Scientist: What is the target?

Colleague: A DUF6973 domain-containing protein from Amycolatopsis, possibly just one domain of it. The binder is a 93-residue minibinder. All structures and changes in binding here are predictions, not measurements.

Scientist: The target sequence is MRKGLLGLKEFADIRQDALHVAEGKFDGKGLTDGHADAFRHAYWNAMMTQRYGEEWARDFATAHERNPTSHHVPVAMDLHNNEVGRSIARANPDAGSEELANLVEQAVKDGKMVVIDKNDTLVSSSESPPGETRETKNEP

The starting binder is MIPKEAIELLERLEKEGPKKEEFEVELDGKKYWARYSRSEKGLVLTLQLSSSSPSYFSYSSVLNYITLKNEKTGKTRFLHLFEDGSIIIIEKN

The predicted pose of the binder on its target:
Amino acid sequence: MRKGLLGLKEFADIRQDALHVAEGKFDGKGLTDGHADAFRHAYWNAMMTQRYGEEWARDFATAHERNPTSHHVPVAMDLHNNEVGRSIARANPDAGSEELANLVEQAVKDGKMVVIDKNDTLVSSSESPPGETRETKNEP
Amino acid sequence: MIPKEAIELLERLEKEGPKKEEFEVELDGKKYWARYSRSEKGLVLTLQLSSSSPSYFSYSSVLNYITLKNEKTGKTRFLHLFEDGSIIIIEKN
Repeated sequence: MRKGLLGLKEFADIRQDALHVAEGKFDGKGLTDGHADAFRHAYWNAMMTQRYGEEWARDFATAHERNPTSHHVPVAMDLHNNEVGRSIARANPDAGSEELANLVEQAVKDGKMVVIDKNDTLVSSSESPPGETRETKNEP
Repeated sequence: MIPKEAIELLERLEKEGPKKEEFEVELDGKKYWARYSRSEKGLVLTLQLSSSSPSYFSYSSVLNYITLKNEKTGKTRFLHLFEDGSIIIIEKN
């Protein structure tokens, strides 16, 4: 990585970009446990992979998911979608952020990700329409 | 460590299909609440330990996250192993 202040700004920019872009996906539907959330995690991981390498991105994102207050199902959703995002970046090493976002969005539409439906069940992201996933208000 | 019994259950469910999408199963002397979903895009098997978690302690940290190749189909199995013994398996291309 470059000098510390520039590296910290680049990391913060990547995180902000993932949050901002995801809000514009799937009509803003499923930002928790749904399609936009799946996009956000995968896109974030894809960008980290391109910038910092896959091993670093995996270690960071996996550590981020070690939260004893989270239910097992959302943790598995996030870990899976993170891995899909990293694999997209690995397959497209020269892709910039806009191309990665398009590839990740298409992967969500193609059922490559998982989301949590209204019955608290992990399903492929093509098996539930956007807006038909569960909305988590607290830990279940 | 890869939970052999969970993979054996997954393979039976792939071959025979479940009678129900949700059911109790006993693996390695422990009772699990199982949920299974399958589509053309993949499958998910959730094995949550039904008897070990009072409601205020129903969650645990992920202990291990493992990817394995299903050599027969070429699909990837994503195994999520939790501290309490719960297991979630996602299999996709």

Where do they meet?

Colleague: The target offers helical residues, including R58, H72, V75, L79 and H80, a loop from R66 to H71, and strand residues such as V114 and L122. The binder covers these with several strands and loops. Each mutant is compared with the baseline, the best design so far.

Scientist: What do Y65→E and F82→Y do together in the binder?

Colleague: The mutant ranks far worse, with no reliable bound structure. Binder Y65 lies against target R58, L79 and E83, and binder F82 against target H72 and V75. Glutamate could repel target E83, while tyrosine could bury a hydroxyl, but their effects can't be separated.

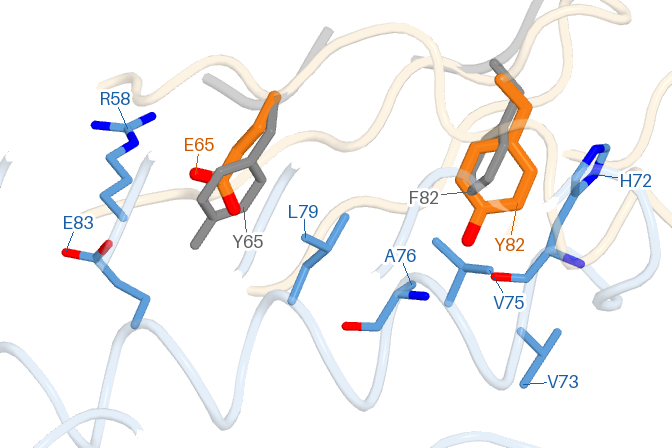
Y65→E and F82→Y are overlaid on the baseline pose near target R58, H72, V75, L79 and E83, with old side chains gray, new ones orange and target residues blue. In every panel, a dashed line is a polar contact in that particular model; the text follows the consensus of the predictions, so the two can differ.

Scientist: And I87→L, in the binder's sixth strand?

Colleague: Predicted binding is weaker. Neither side chain keeps contact with the target, and the contacts gained elsewhere don't explain the decline. Isoleucine's branching near the backbone may suit the strand better.

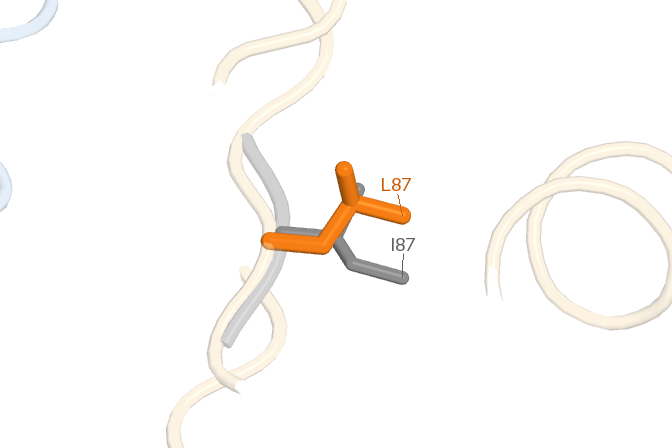
I87→L is shown with no target residue close enough to draw.

Scientist: How about Q48→L with F78→P?

Colleague: Predicted affinity is much lower, and the docking becomes uncertain. Binder Q48, in the third strand, only grazes target H72, whereas F78, in the fifth, rests on target H80 and E83. Proline removes that ring and a backbone hydrogen-bond donor, so it is a plausible cause, though it isn't tested alone.

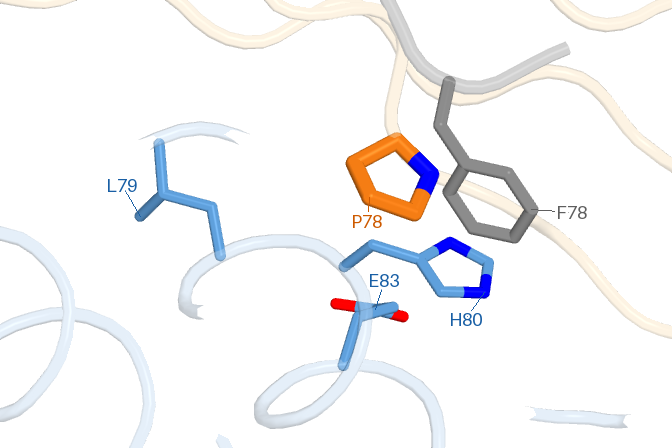
F78→P is overlaid on the baseline pose beside target L79, H80 and E83.

Scientist: What about E40→S, in a binder loop?

Colleague: It ranks better and becomes the baseline. Neither residue touches the target consistently, so contacts offer no explanation. Removing a negative charge from a loop near target D110 and E127 might help.

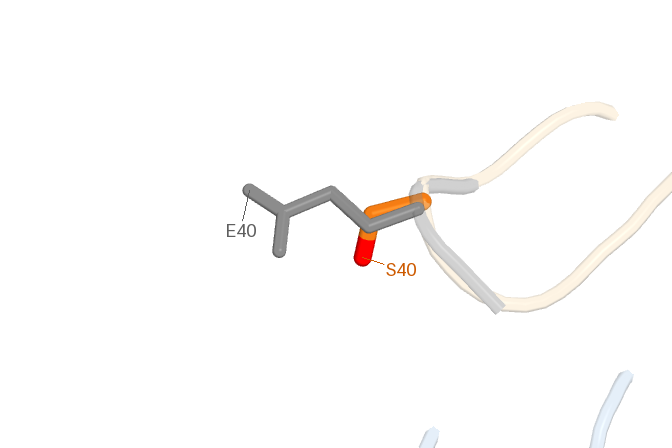
E40→S appears without any target residue in range.

Scientist: Suppose Y59→L is combined with V62→E?

Colleague: Predicted binding is greatly reduced, with no dependable pose. Both sit in a long binder loop. Y59 lies along target T69, S70 and H71, hydrogen-bonding to H71, and V62 nestles against target R66, V75 and L79. A charge would suit that largely greasy patch poorly, but either replacement could be responsible.

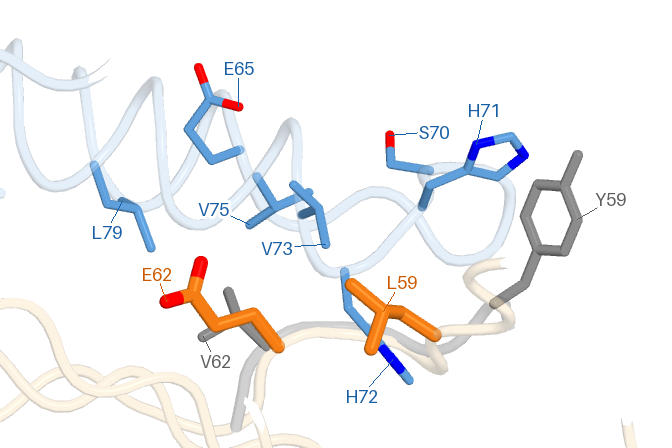
V62→E and Y59→L are overlaid on the baseline pose near target S70, H71, V75 and L79.

Scientist: What happens with S61→L in the same loop?

Colleague: This is predicted to be very harmful. Binder S61 only brushes target N67 and P68, yet leucine leaves no convincing complex. There may be too little room, or the loop's shape may depend on serine.

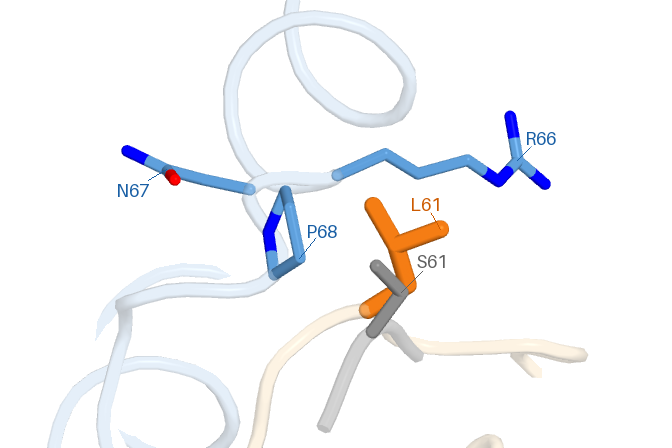
S61→L is overlaid on the baseline pose next to target R66, N67 and P68.

Scientist: And I90→L, in the sixth strand?

Colleague: Predicted binding is much weaker. Binder I90 fits against target H80, V114 and L122. Leucine keeps H80 and L122 but loses V114, and binder S39 and K41 adjust their contacts. The two side chains are the same size, so shape seems to matter here.

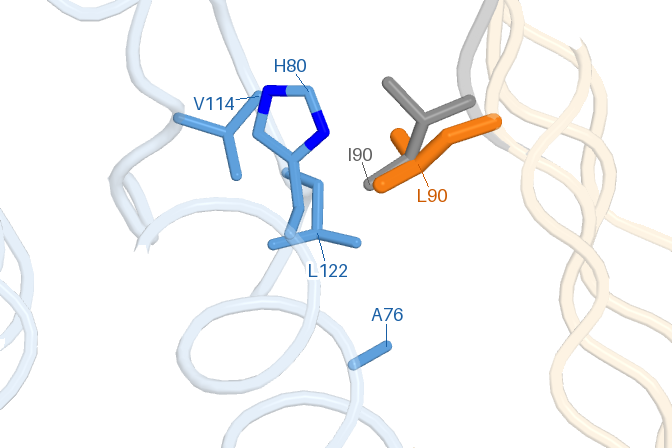
I90→L is shown among target A76, H80, V114 and L122.

Scientist: What does I90→V do?

Colleague: It also ranks far worse, and its placement on the target is unreliable. Valine keeps isoleucine's branching but is a carbon short. Taken with leucine, that suggests the pocket needs both the branching and the reach.

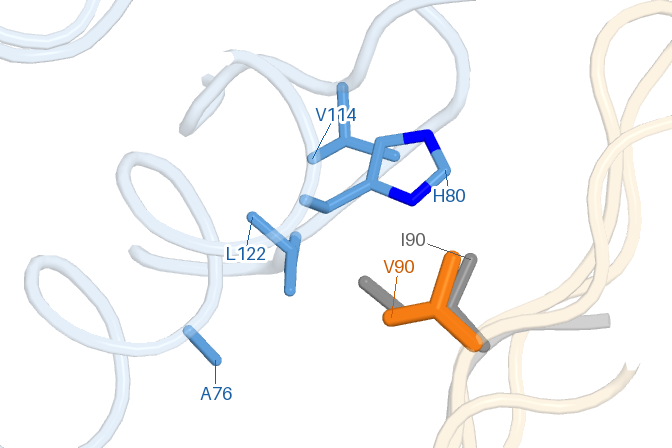
I90→V is overlaid on the baseline pose among target A76, H80, V114 and L122.

Scientist: Back in the long loop, what about S61→M?

Colleague: Predicted affinity is far lower, again without a trustworthy pose. Methionine is more flexible than leucine, yet is no better tolerated beside target N67 and P68. A large hydrophobic side chain seems unsuited to this spot.

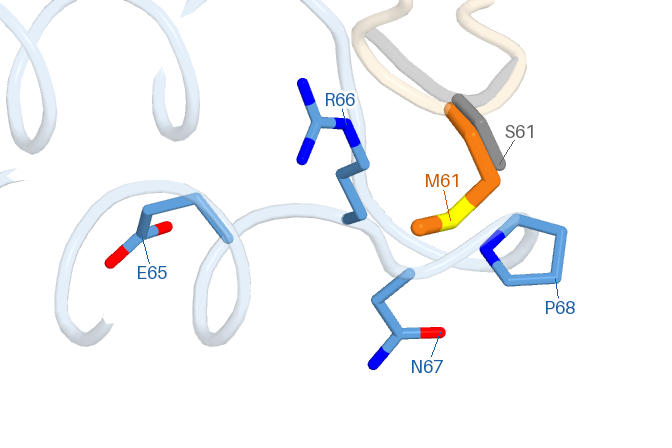
S61→M is overlaid on the baseline pose near target E65, R66, N67 and P68.

Scientist: And F57→L, earlier in that loop?

Colleague: Predicted binding is essentially unchanged, so the baseline stays. Binder F57 touches target H71, D120 and R134, while leucine holds no lasting contact. The ring looks dispensable, although rearrangements elsewhere, including a hydrogen bond from binder D84 to target H72, may compensate.

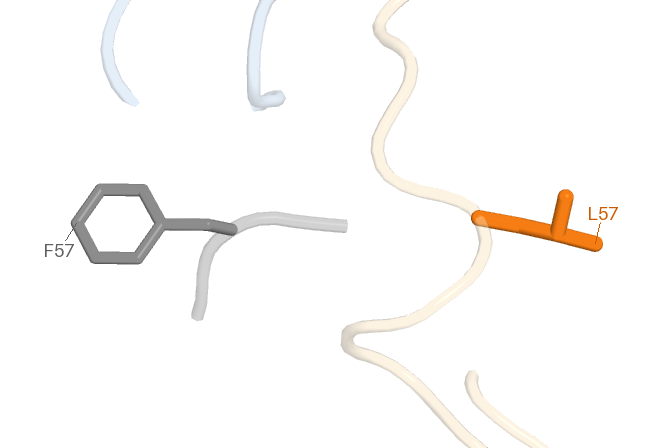
F57→L is shown with the old binder laid onto the new pose and no target residue near enough to draw.

Scientist: How does S37→N with F57→D fare?

Colleague: Predicted binding is stronger, and both enter the baseline. In the binder's second strand, S37 by now only skims target T121, L122 and V123, whereas asparagine hydrogen-bonds to the L122 backbone. Binder D57 gives up target D120 and R134 but stays against H71, adding a hydrogen bond involving backbone. Polar residues seem to suit both places, though neither can be credited alone.

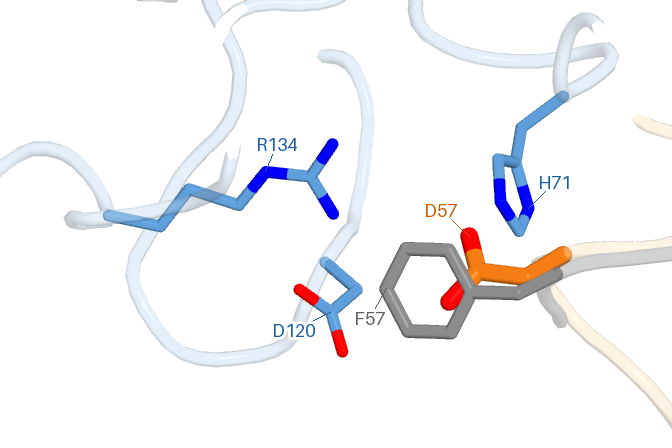
F57→D is shown with target H71, D120 and R134.

Scientist: What about R35→K, also in the second strand?

Colleague: It ranks about the same and isn't kept. Binder R35 hydrogen-bonds to the backbone of target D120, and lysine reaches the backbones of both N119 and D120. Either long, positive donor appears adequate.

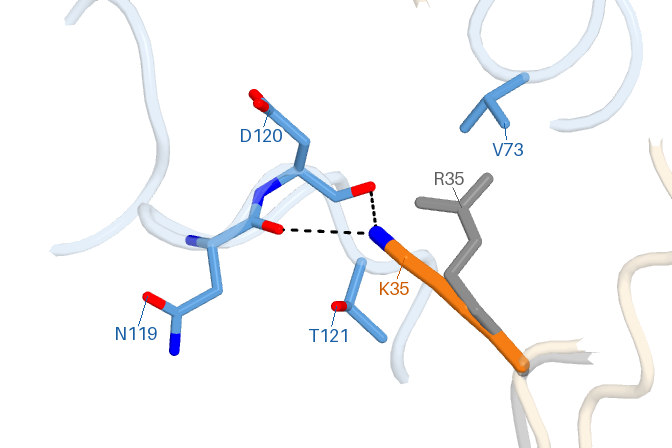
R35→K is shown beside target N119, D120 and T121.

Scientist: And S60→Y, in the long loop?

Colleague: Predicted binding is sharply reduced. Binder S60 hydrogen-bonds to target H72, including through backbone. Tyrosine instead leans on target H71 and H72 and pairs its backbone with that of S70. The pose shifts, and binder Q48, D57 and S58 lose their hydrogen bonds to target H71 or H72. The ring probably pries this network apart.

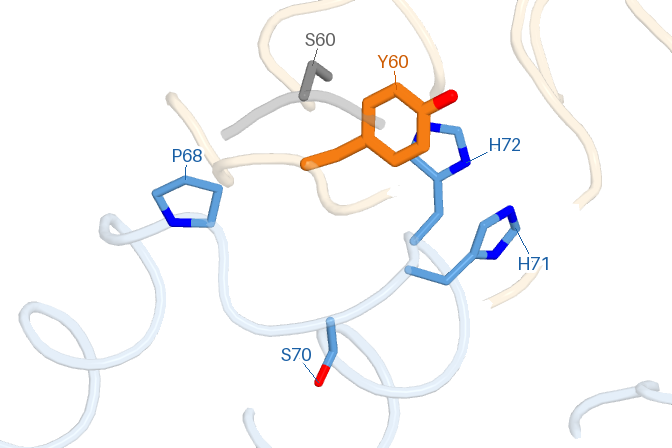
S60→Y is shown near target P68, S70, H71 and H72.

Scientist: What does Y59→K do next door?

Colleague: Predicted affinity is higher, making this the baseline. Lysine lies along target T69, S70 and H71 as tyrosine does, though without the hydrogen bond to H71. Binder S61 now settles against target P68, and binder Y65 against target R58. A flexible chain may let the loop seat more closely.

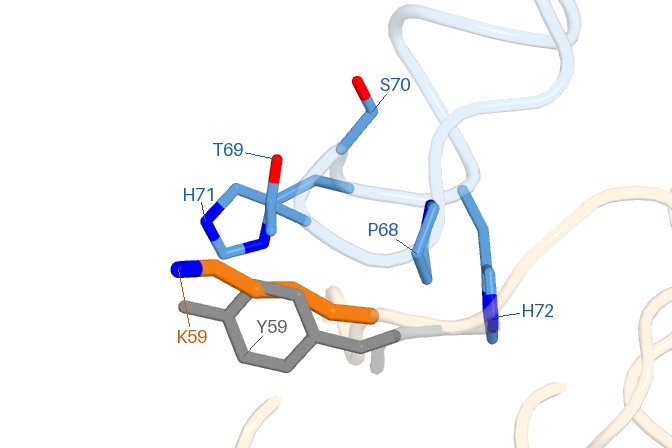
Y59→K is shown alongside target T69, S70 and H71.

Scientist: How about Y56→E, in the same loop?

Colleague: It is predicted to be harmless but no improvement, so tyrosine stays. Binder Y56 rests on target D120, while glutamate makes no persistent contact, and binder K92 gains a hydrogen bond to the target M113 backbone. The D120 contact seems to add little.

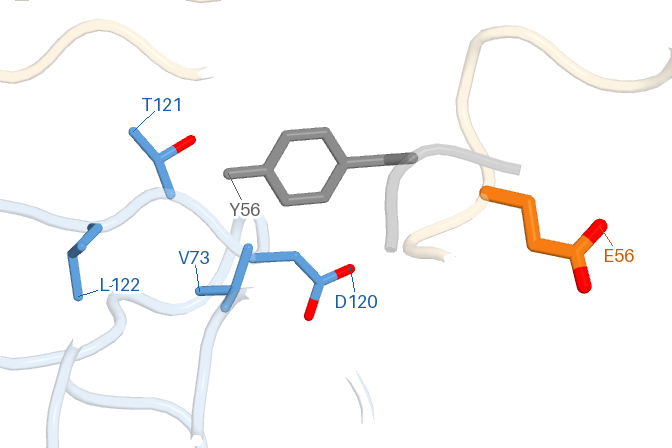
Y56→E is shown near target V73, D120, T121 and L122.

Scientist: And Y56→L?

Colleague: That mutant ranks worse. Leucine leaves target D120 and just grazes V73. Binder Q48 and S60 lose their hydrogen bonds to target H72, while binder S60 gains one to target S70, and binder D84 one to target H72. Since glutamate also gives up D120, the disturbance around H72 is the likelier cause.

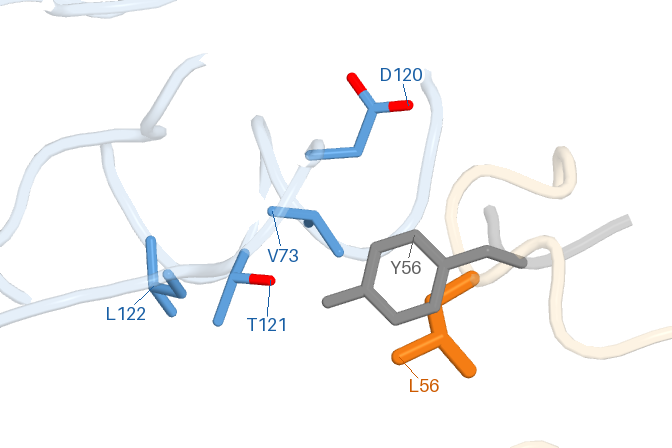
Y56→L is shown near target V73, D120, T121 and L122.

Scientist: What about K92→Y, in the sixth strand?

Colleague: Predicted binding is far weaker. Binder K92 runs along target H80 and K112 and hydrogen-bonds to S124 and the G111 backbone. Tyrosine lies against target V114 and S124 without those bonds. Farther away, binder S61 loses target P68, and binder Y65 loses target R58. The lysine may anchor the whole binder's orientation.

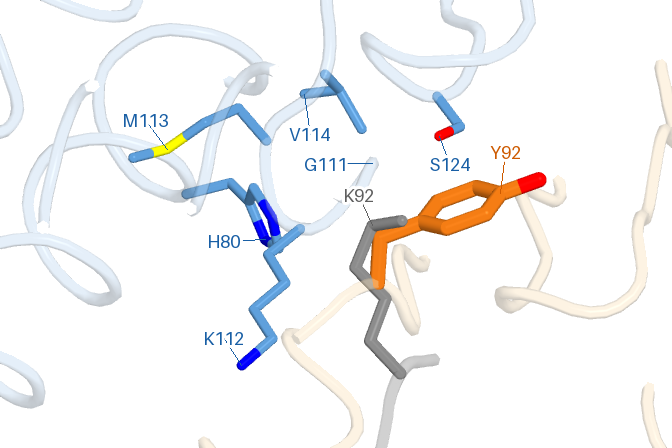
K92→Y is shown among target H80, G111, K112, V114 and S124.

Scientist: Which design is best overall?

Colleague: The one carrying S37→N, E40→S, F57→D and Y59→K. It ranks far better than the start, and its interface is predicted with confidence.

Its sequence is MIPKEAIELLERLEKEGPKKEEFEVELDGKKYWARYNRSSKGLVLTLQLSSSSPSYDSKSSVLNYITLKNEKTGKTRFLHLFEDGSIIIIEKN

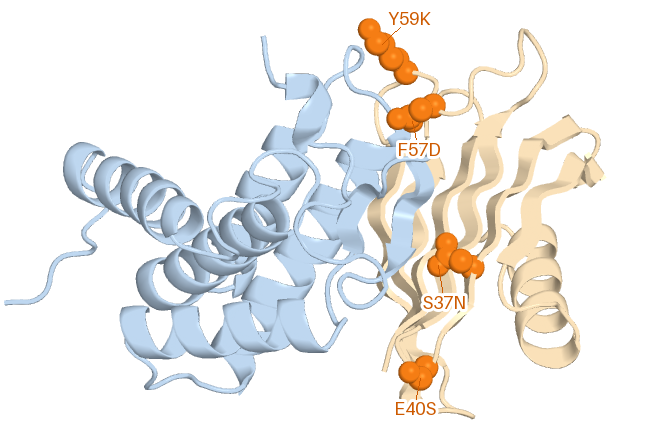
The final complex has the target in pale blue, the binder in pale orange and the side chains that differ from the start as orange spheres.

Scientist: So what does this target want from a binder?

Colleague: The predictions favor a closely fitted, polar loop against target P68 through H72. That means small serines at binder positions 60 and 61, lysine at 59, and aspartate at 57, adopted together with asparagine at 37, which meets the target L122 backbone. They also favor isoleucine at binder 90 against target H80, V114 and L122, and lysine at 92 for hydrogen bonds to target G111 and S124. Away from direct contact, serine is preferred at binder 40 and isoleucine at 87.

Binder V62, Y65, F78 and F82 cover the target's helices and look worth keeping hydrophobic or aromatic, though they are only changed in pairs. Binder 35 takes arginine or lysine, and 56 takes tyrosine or glutamate more readily than leucine. The predictions argue against bulk at binder 60 or 61, a ring at 92, even conservative replacements at 90, and changes that disrupt the hydrogen bonds around target H72.